A nanobody against an EthD domain-containing protein

The target is an EthD domain-containing protein from Actinomycetes, and the binder is a nanobody, numbered sequentially along its chain rather than by an antibody scheme.

Target sequence: MHKLLVLYPHPTDPEAFKAHYEGTHLPLAAKLPGMLDHRYTFEVHAEPESPYFALFEADFPDAATMAAALASPEGQAVQADVPNYATGGAVVLDYPVLTR

Starting design: EVQLVESGGGLVQAGESLRLSCAASGSIASADQVGWYRQPPGKQREGVAAILRNGRTEYAESVKGRFAISKANAKNTVYLQMNSLRPEDTAVYYCKVWLGWPNYWGQGTQVTVSS

Here is the predicted structure of the unmutated complex.
Amino acid sequence: MHKLLVLYPHPTDPEAFKAHYEGTHLPLAAKLPGMLDHRYTFEVHAEPESPYFALFEADFPDAATMAAALASPEGQAVQADVPNYATGGAVVLDYPVLTR
Amino acid sequence: EVQLVESGGGLVQAGESLRLSCAASGSIASADQVGWYRQPPGKQREGVAAILRNGRTEYAESVKGRFAISKANAKNTVYLQMNSLRPEDTAVYYCKVWLGWPNYWGQGTQVTVSS
């Protein structure tokens, strides 16, 4: 299993972020080919305070499937949409999931 | 790659105005987003104002009605007009330009507002 993680620092207007994210971005992200599952939150806790406002997680069978998804027209549409809401930027990470 | 240089900061008294400029080394006409951010002493960097791709502007609640962001494409420059300044506006101010996936940050300009 391979995971995509997107972390969003605090945006200039949090309500505008949430409205666009749920109304436009998530419908685009749901179309990613080969994605097994995905989830998100607007509540990220850390001490003394979280540097992140929101996060998104997606599961793929392997790194090759994830790379193909991001290179697809659907992946390109997702990436092109991020500047429409992420005024705090976005940190994009991916990694293999190890289990015992 | 685009370089950004902020200018126009300084020491001012509460109630005064400043205009910050952010000069880009290349075209910003097609930028997906431009914005101003600030880092108050001892605090995390926070968003102040942004112009989004469709021309929509966003402002932090704390600056609405006092600050105005603008972009002059012919000059490759982003501006922040700051009116009715308060001591709480004291921070290092950074501009950011999002051109595709790598976004670019300036080095910052200090604004200090004395009472």

The starting design sits against a target helix carrying V82 and P83 and the loop that follows it. The binder's D32, Q33, L52, W98 and W101 rest on this stretch, while Q33, Y37 and K96 hydrogen-bond to its backbone. Elsewhere, the binder's E58 meets target D13, and its Q44 hydrogen-bonds to target E49.

All structures here are modelled, and the effects on binding are estimates that no experiment has tested. Each variant is made from, and compared with, the best design so far, called the reference.

1. Q33L in CDR1 is combined with W101L in CDR3. Q33 hydrogen-bonds to the backbone of target P83 and touches T87, while W101 lies against target V82 and A90. The variant underperforms in silico and is set aside. The model finds no reliable placement for it. Leucine offers neither glutamine's amide nor tryptophan's broad ring, but the two effects cannot be separated here.

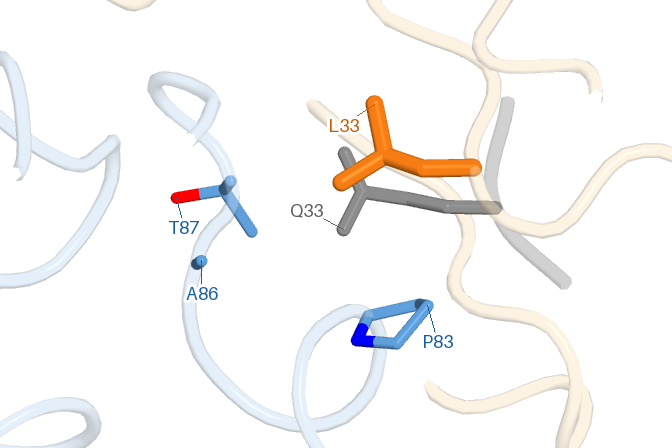
Q33L near target P83, A86 and T87, with the old side chain in gray, the new one in orange and target residues in blue. Throughout, dashed lines are the polar contacts of just the one model drawn; some don't hold up in repeat predictions, and the text doesn't count them.

2. E58D shortens a CDR2 side chain that touches target D13, and G100K alters a CDR3 position with no lasting target contact. The modelled interface improves, and this variant becomes the reference. D58 still touches D13, despite their like charges, and K100 finds no partner. The binder's K64 gains a salt bridge to D13, and its N54 meets target N84 with a backbone hydrogen bond, while the Q44–E49 and W98–G89 contacts disappear. The new polar pairings may explain the gain, though neither replacement can be credited alone.

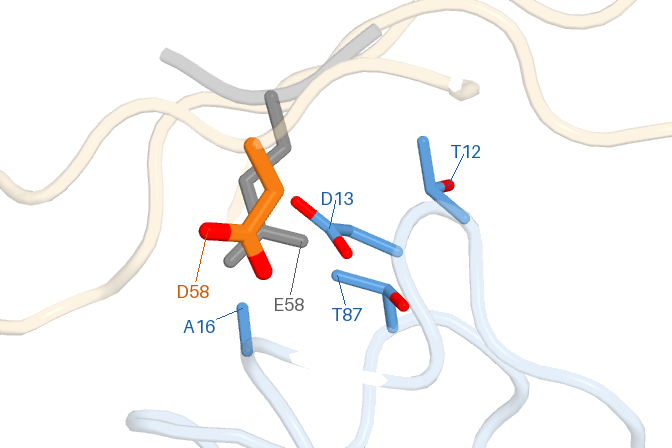
E58D beside target T12, D13, A16 and T87.

3. R56G removes a CDR2 arginine that hydrogen-bonds to the backbone of target N84. By the model, the variant is far less likely to bind, and it is dropped. No dependable pose emerges. In this reference, the arginine's bond or the stiffer backbone of a non-glycine residue may help seat the loop.

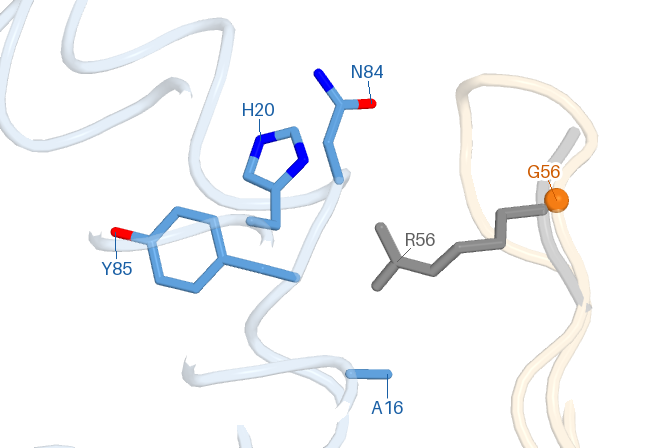
R56G, laid onto the earlier design's pose, near target A16, H20, N84 and Y85.

4. D32E lengthens a CDR1 side chain that rests on target P83. Predicted binding is essentially unchanged, so D32 stays. Glutamate makes the same contact, suggesting that either length serves beside the proline ring.

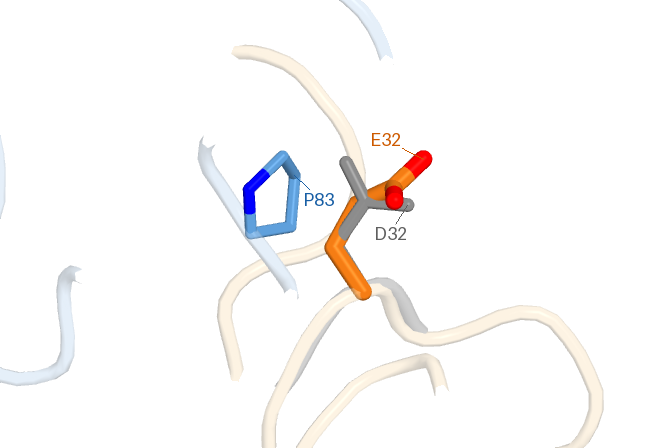
D32E beside target P83.

5. P102K replaces a CDR3 proline that has no persistent contact with the target. It is predicted to improve binding greatly and enters the reference. The lysine makes no regular contact either, but the binder's W98 gains contact with target A86, and W101 with V82 and V92. Releasing proline's backbone constraint may let both tryptophans settle onto this nonpolar surface, although the added charge could also matter.

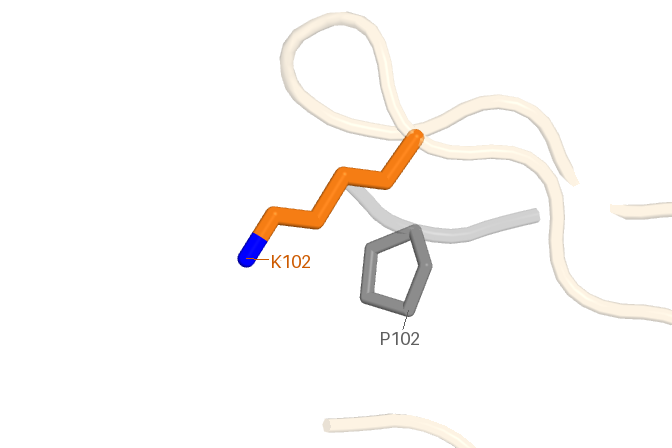
P102K, with no target residue close enough to be drawn.

6. L52M and R56H come together in CDR2, where L52 touches target N84 and T87 and R56 bonds to the N84 backbone. The variant performs about as well as the reference in silico and is not adopted. Methionine keeps leucine's contacts, whereas histidine does not engage the target. The binder's Q33 also loses a bond to the A86 backbone, and its R53 leaves P83. The arginine's bond thus appears dispensable here, unless methionine compensates.

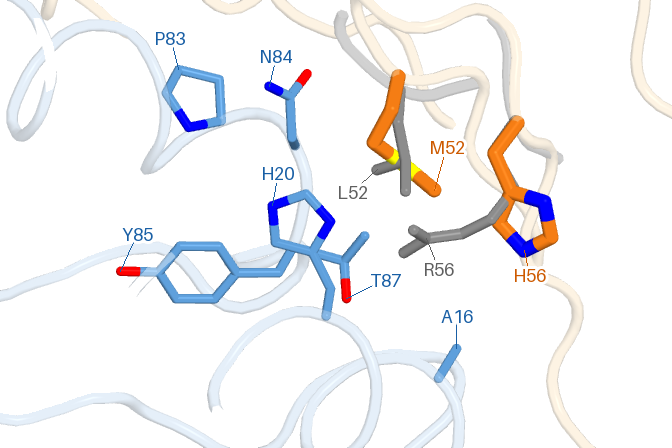
L52M and R56H near target A16, H20, P83, N84, Y85 and T87.

7. W101L, now alone, replaces the tryptophan that spans target Q79, V82, A90 and V92. The modelled interface deteriorates, and tryptophan is retained. Leucine holds none of these contacts, and the binder's W98 loses A86 as well. The patch probably needs a broad ring, with hydrophobicity alone being insufficient.

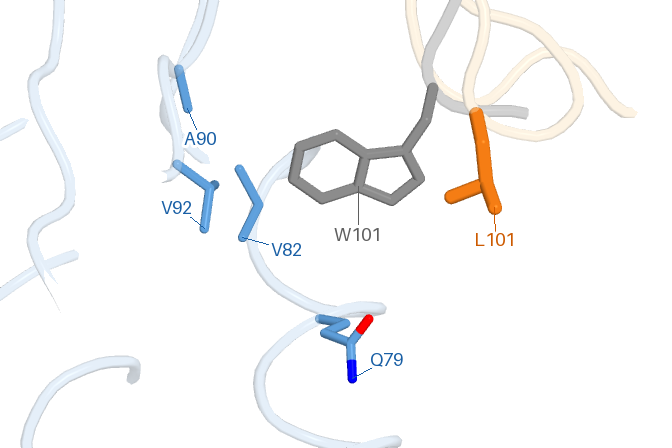
W101L facing target Q79, V82, A90 and V92.

8. R53S shortens a CDR2 residue that lies against target P83. The model registers little difference, and R53 remains. Serine also touches P83, so this contact seems to need neither length nor charge.

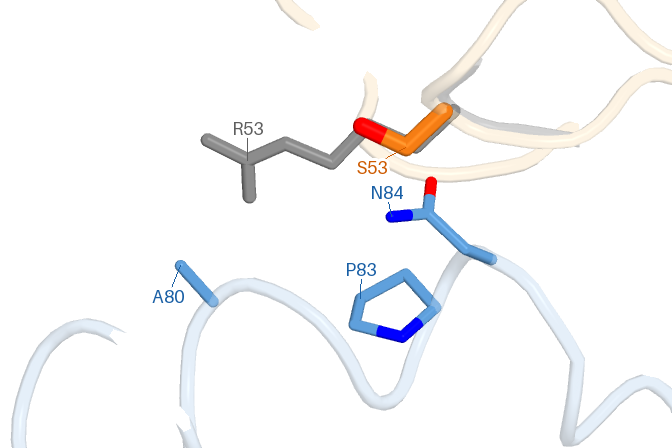
R53S near target A80, P83 and N84.

9. L99F puts an aromatic ring at a CDR3 position that does not regularly reach the target. The variant is about equally likely to bind, by the model, and the reference stands. Phenylalanine also finds no partner, which probably explains why its bulk brings nothing.

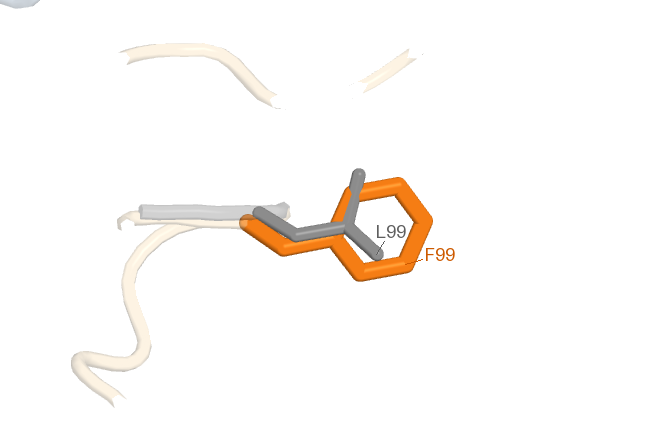
L99F, with no target residue near enough to be shown.

10. V34L enlarges a CDR1 residue with no sustained target contact. The modelled interface holds steady, and V34 is kept. Leucine likewise stays out of the interface, and the extra carbon is apparently tolerated.

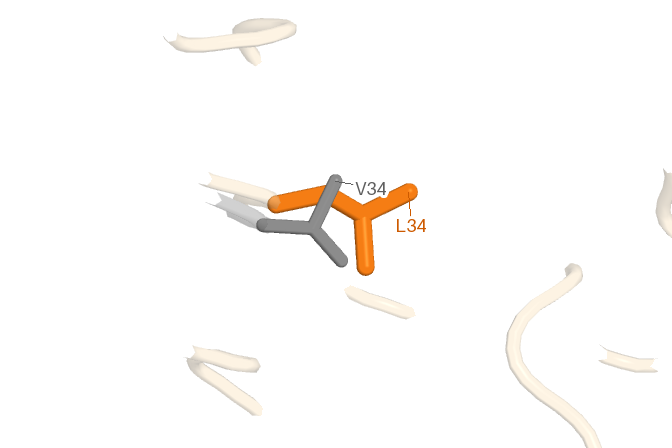
V34L, with no target residue within drawing range.

11. Q33N is paired with W101L. Q33 bonds to the backbone of target P83 and A86 and touches P83 and T87, while W101 covers the patch around V82. The pair is predicted to impair binding severely and is discarded. Asparagine only grazes A86 and T87, and leucine again fails to engage. Since W101L alone costs less in the same reference, Q33N appears to add damage, probably because its shorter chain cannot bring the amide to the target backbone.

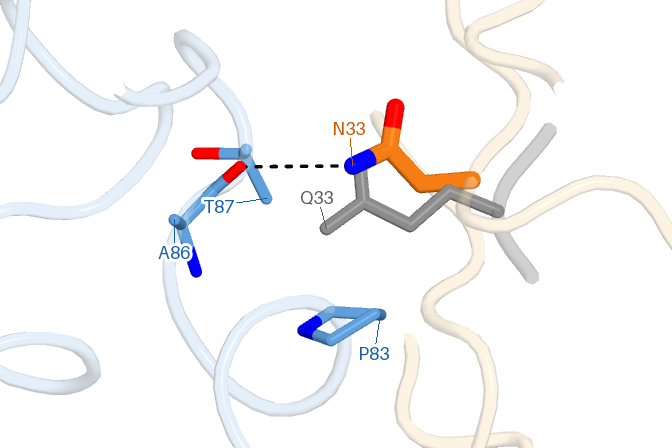
Q33N near target P83, A86 and T87.

12. Y59V replaces a CDR2 tyrosine that only brushes target T12 and D13. In silico the variant is level with the reference, which keeps Y59. Valine makes similarly faint contact, suggesting that the ring contributes little.

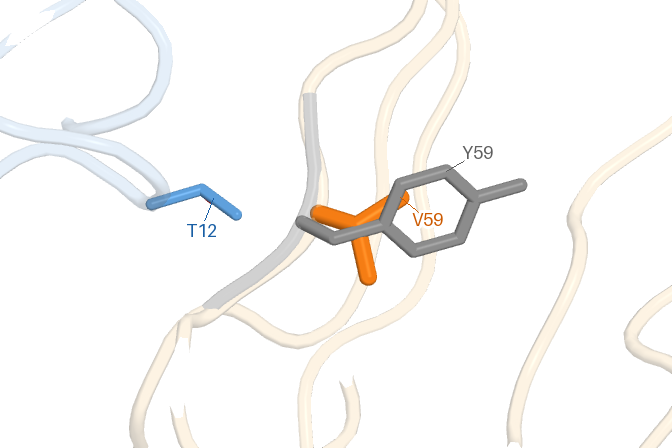
Y59V near target T12.

13. W101T puts a small polar residue in place of the ring covering target Q79, V82, A90 and V92. This variant underperforms in silico and is not carried forward. As with leucine, those contacts vanish and the binder's W98 loses A86. Insufficient size is the likely common cause.

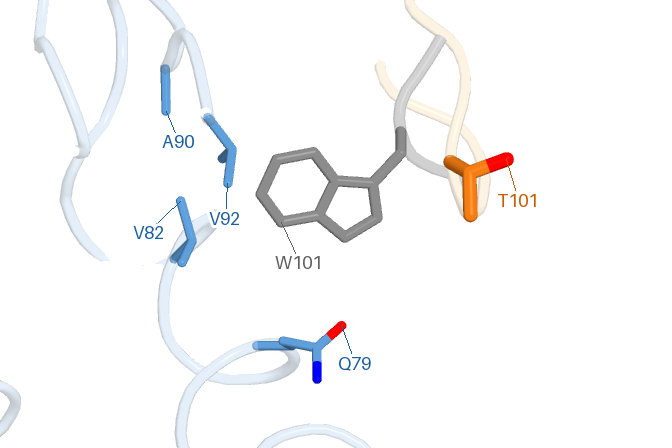
W101T facing target Q79, V82, A90 and V92.

14. R56G is tried again, with R56 still bonded to the backbone of target N84 but K102 now in the reference. This time the variant outperforms the reference in silico and replaces it. Glycine makes no stable contact, but the binder's R53 now reaches target A80, while the Q33–A86 bond and L52–T87 contact are lost. Only P102K distinguishes this background from that of variant 3. A better seated CDR3 may allow CDR2 to give up its bond and shift, although the contacts do not fully explain the reversal.

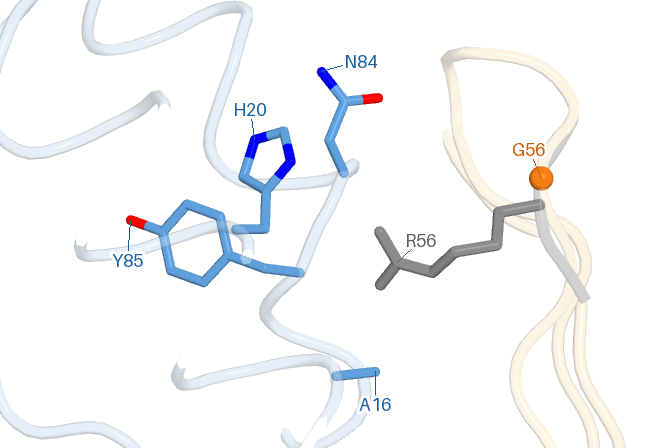
R56G near target A16, H20, N84 and Y85.

15. D58G removes the aspartate that touches the like-charged target D13. The modelled interface deteriorates sharply, so D58 stays. The variant has no trustworthy pose. Any relief of repulsion seems outweighed by the lost contact or by added flexibility in a CDR2 that already contains G56.

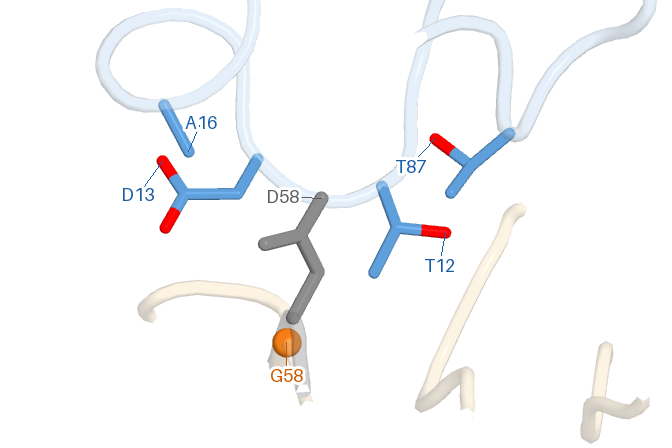
D58G, laid onto the earlier design's pose, near target T12, D13, A16 and T87.

16. R53Q is combined with Y59F. R53 now bonds to the backbone of target A80 and touches A80 and P83, while Y59 skims T12 and D13. The model finds this variant less likely to bind, and the reference is unchanged. Glutamine keeps only the P83 contact, and phenylalanine remains as marginal as tyrosine. Losing A80 is a plausible cause, since serine was tolerated at position 53 before that contact formed, but neither replacement is tested alone here.

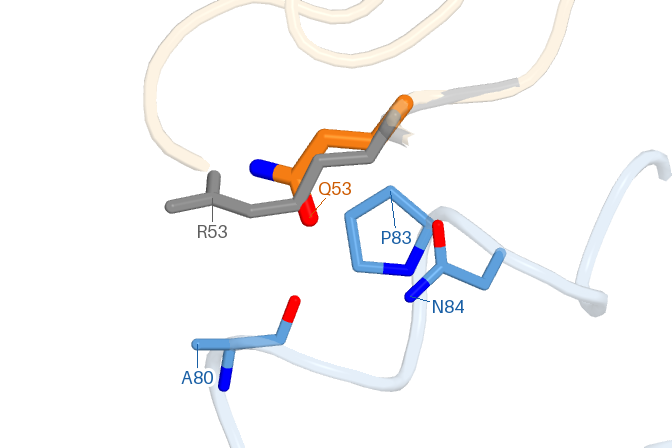
R53Q near target A80, P83 and N84.

The best design overall is variant 14, which carries R56G, E58D, G100K and P102K. It far outperforms the starting design in silico, and its interface is modelled with confidence.

Final design: EVQLVESGGGLVQAGESLRLSCAASGSIASADQVGWYRQPPGKQREGVAAILRNGGTDYAESVKGRFAISKANAKNTVYLQMNSLRPEDTAVYYCKVWLKWKNYWGQGTQVTVSS

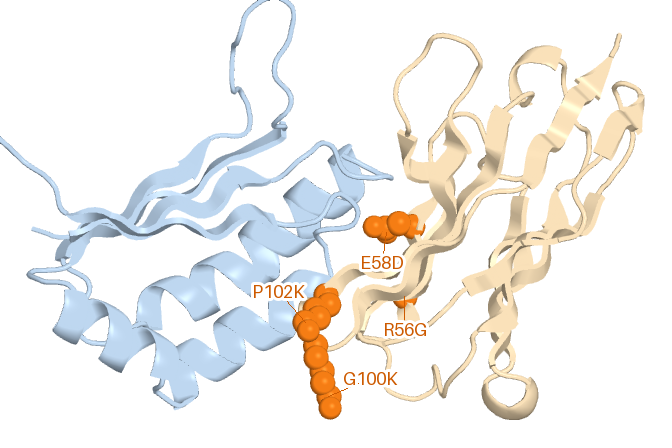
The whole final complex, with the target in pale blue, the binder in pale orange and side chains that differ from the start as orange spheres.

For this target, the predictions favor a binder that covers the nonpolar surface around V82 and hydrogen-bonds to the nearby backbone. Binder position 101 needs a large ring over target Q79, V82 and V92, with W98 alongside on V82, P83 and A86. Lysine in place of proline at 102 appears to help seat them. Position 33 favors glutamine, whose amide reaches the P83 backbone. The binder's Y37 and K96 bond to the T87 backbone and N54 meets N84, although these positions, like 98, were never varied.

In CDR2, the model favors glycine at 56 when K102 is present, and then probably arginine at 53 to reach target A80. Beside target D13 it favors keeping D58, with the binder's K64 supplying a salt bridge. The replacements tried at 32, 34, 59 and 99 offer no predicted gain. The changes to avoid are a smaller residue at 101, a shorter amide at 33, glycine at 58, and glycine at 56 while proline remains at 102.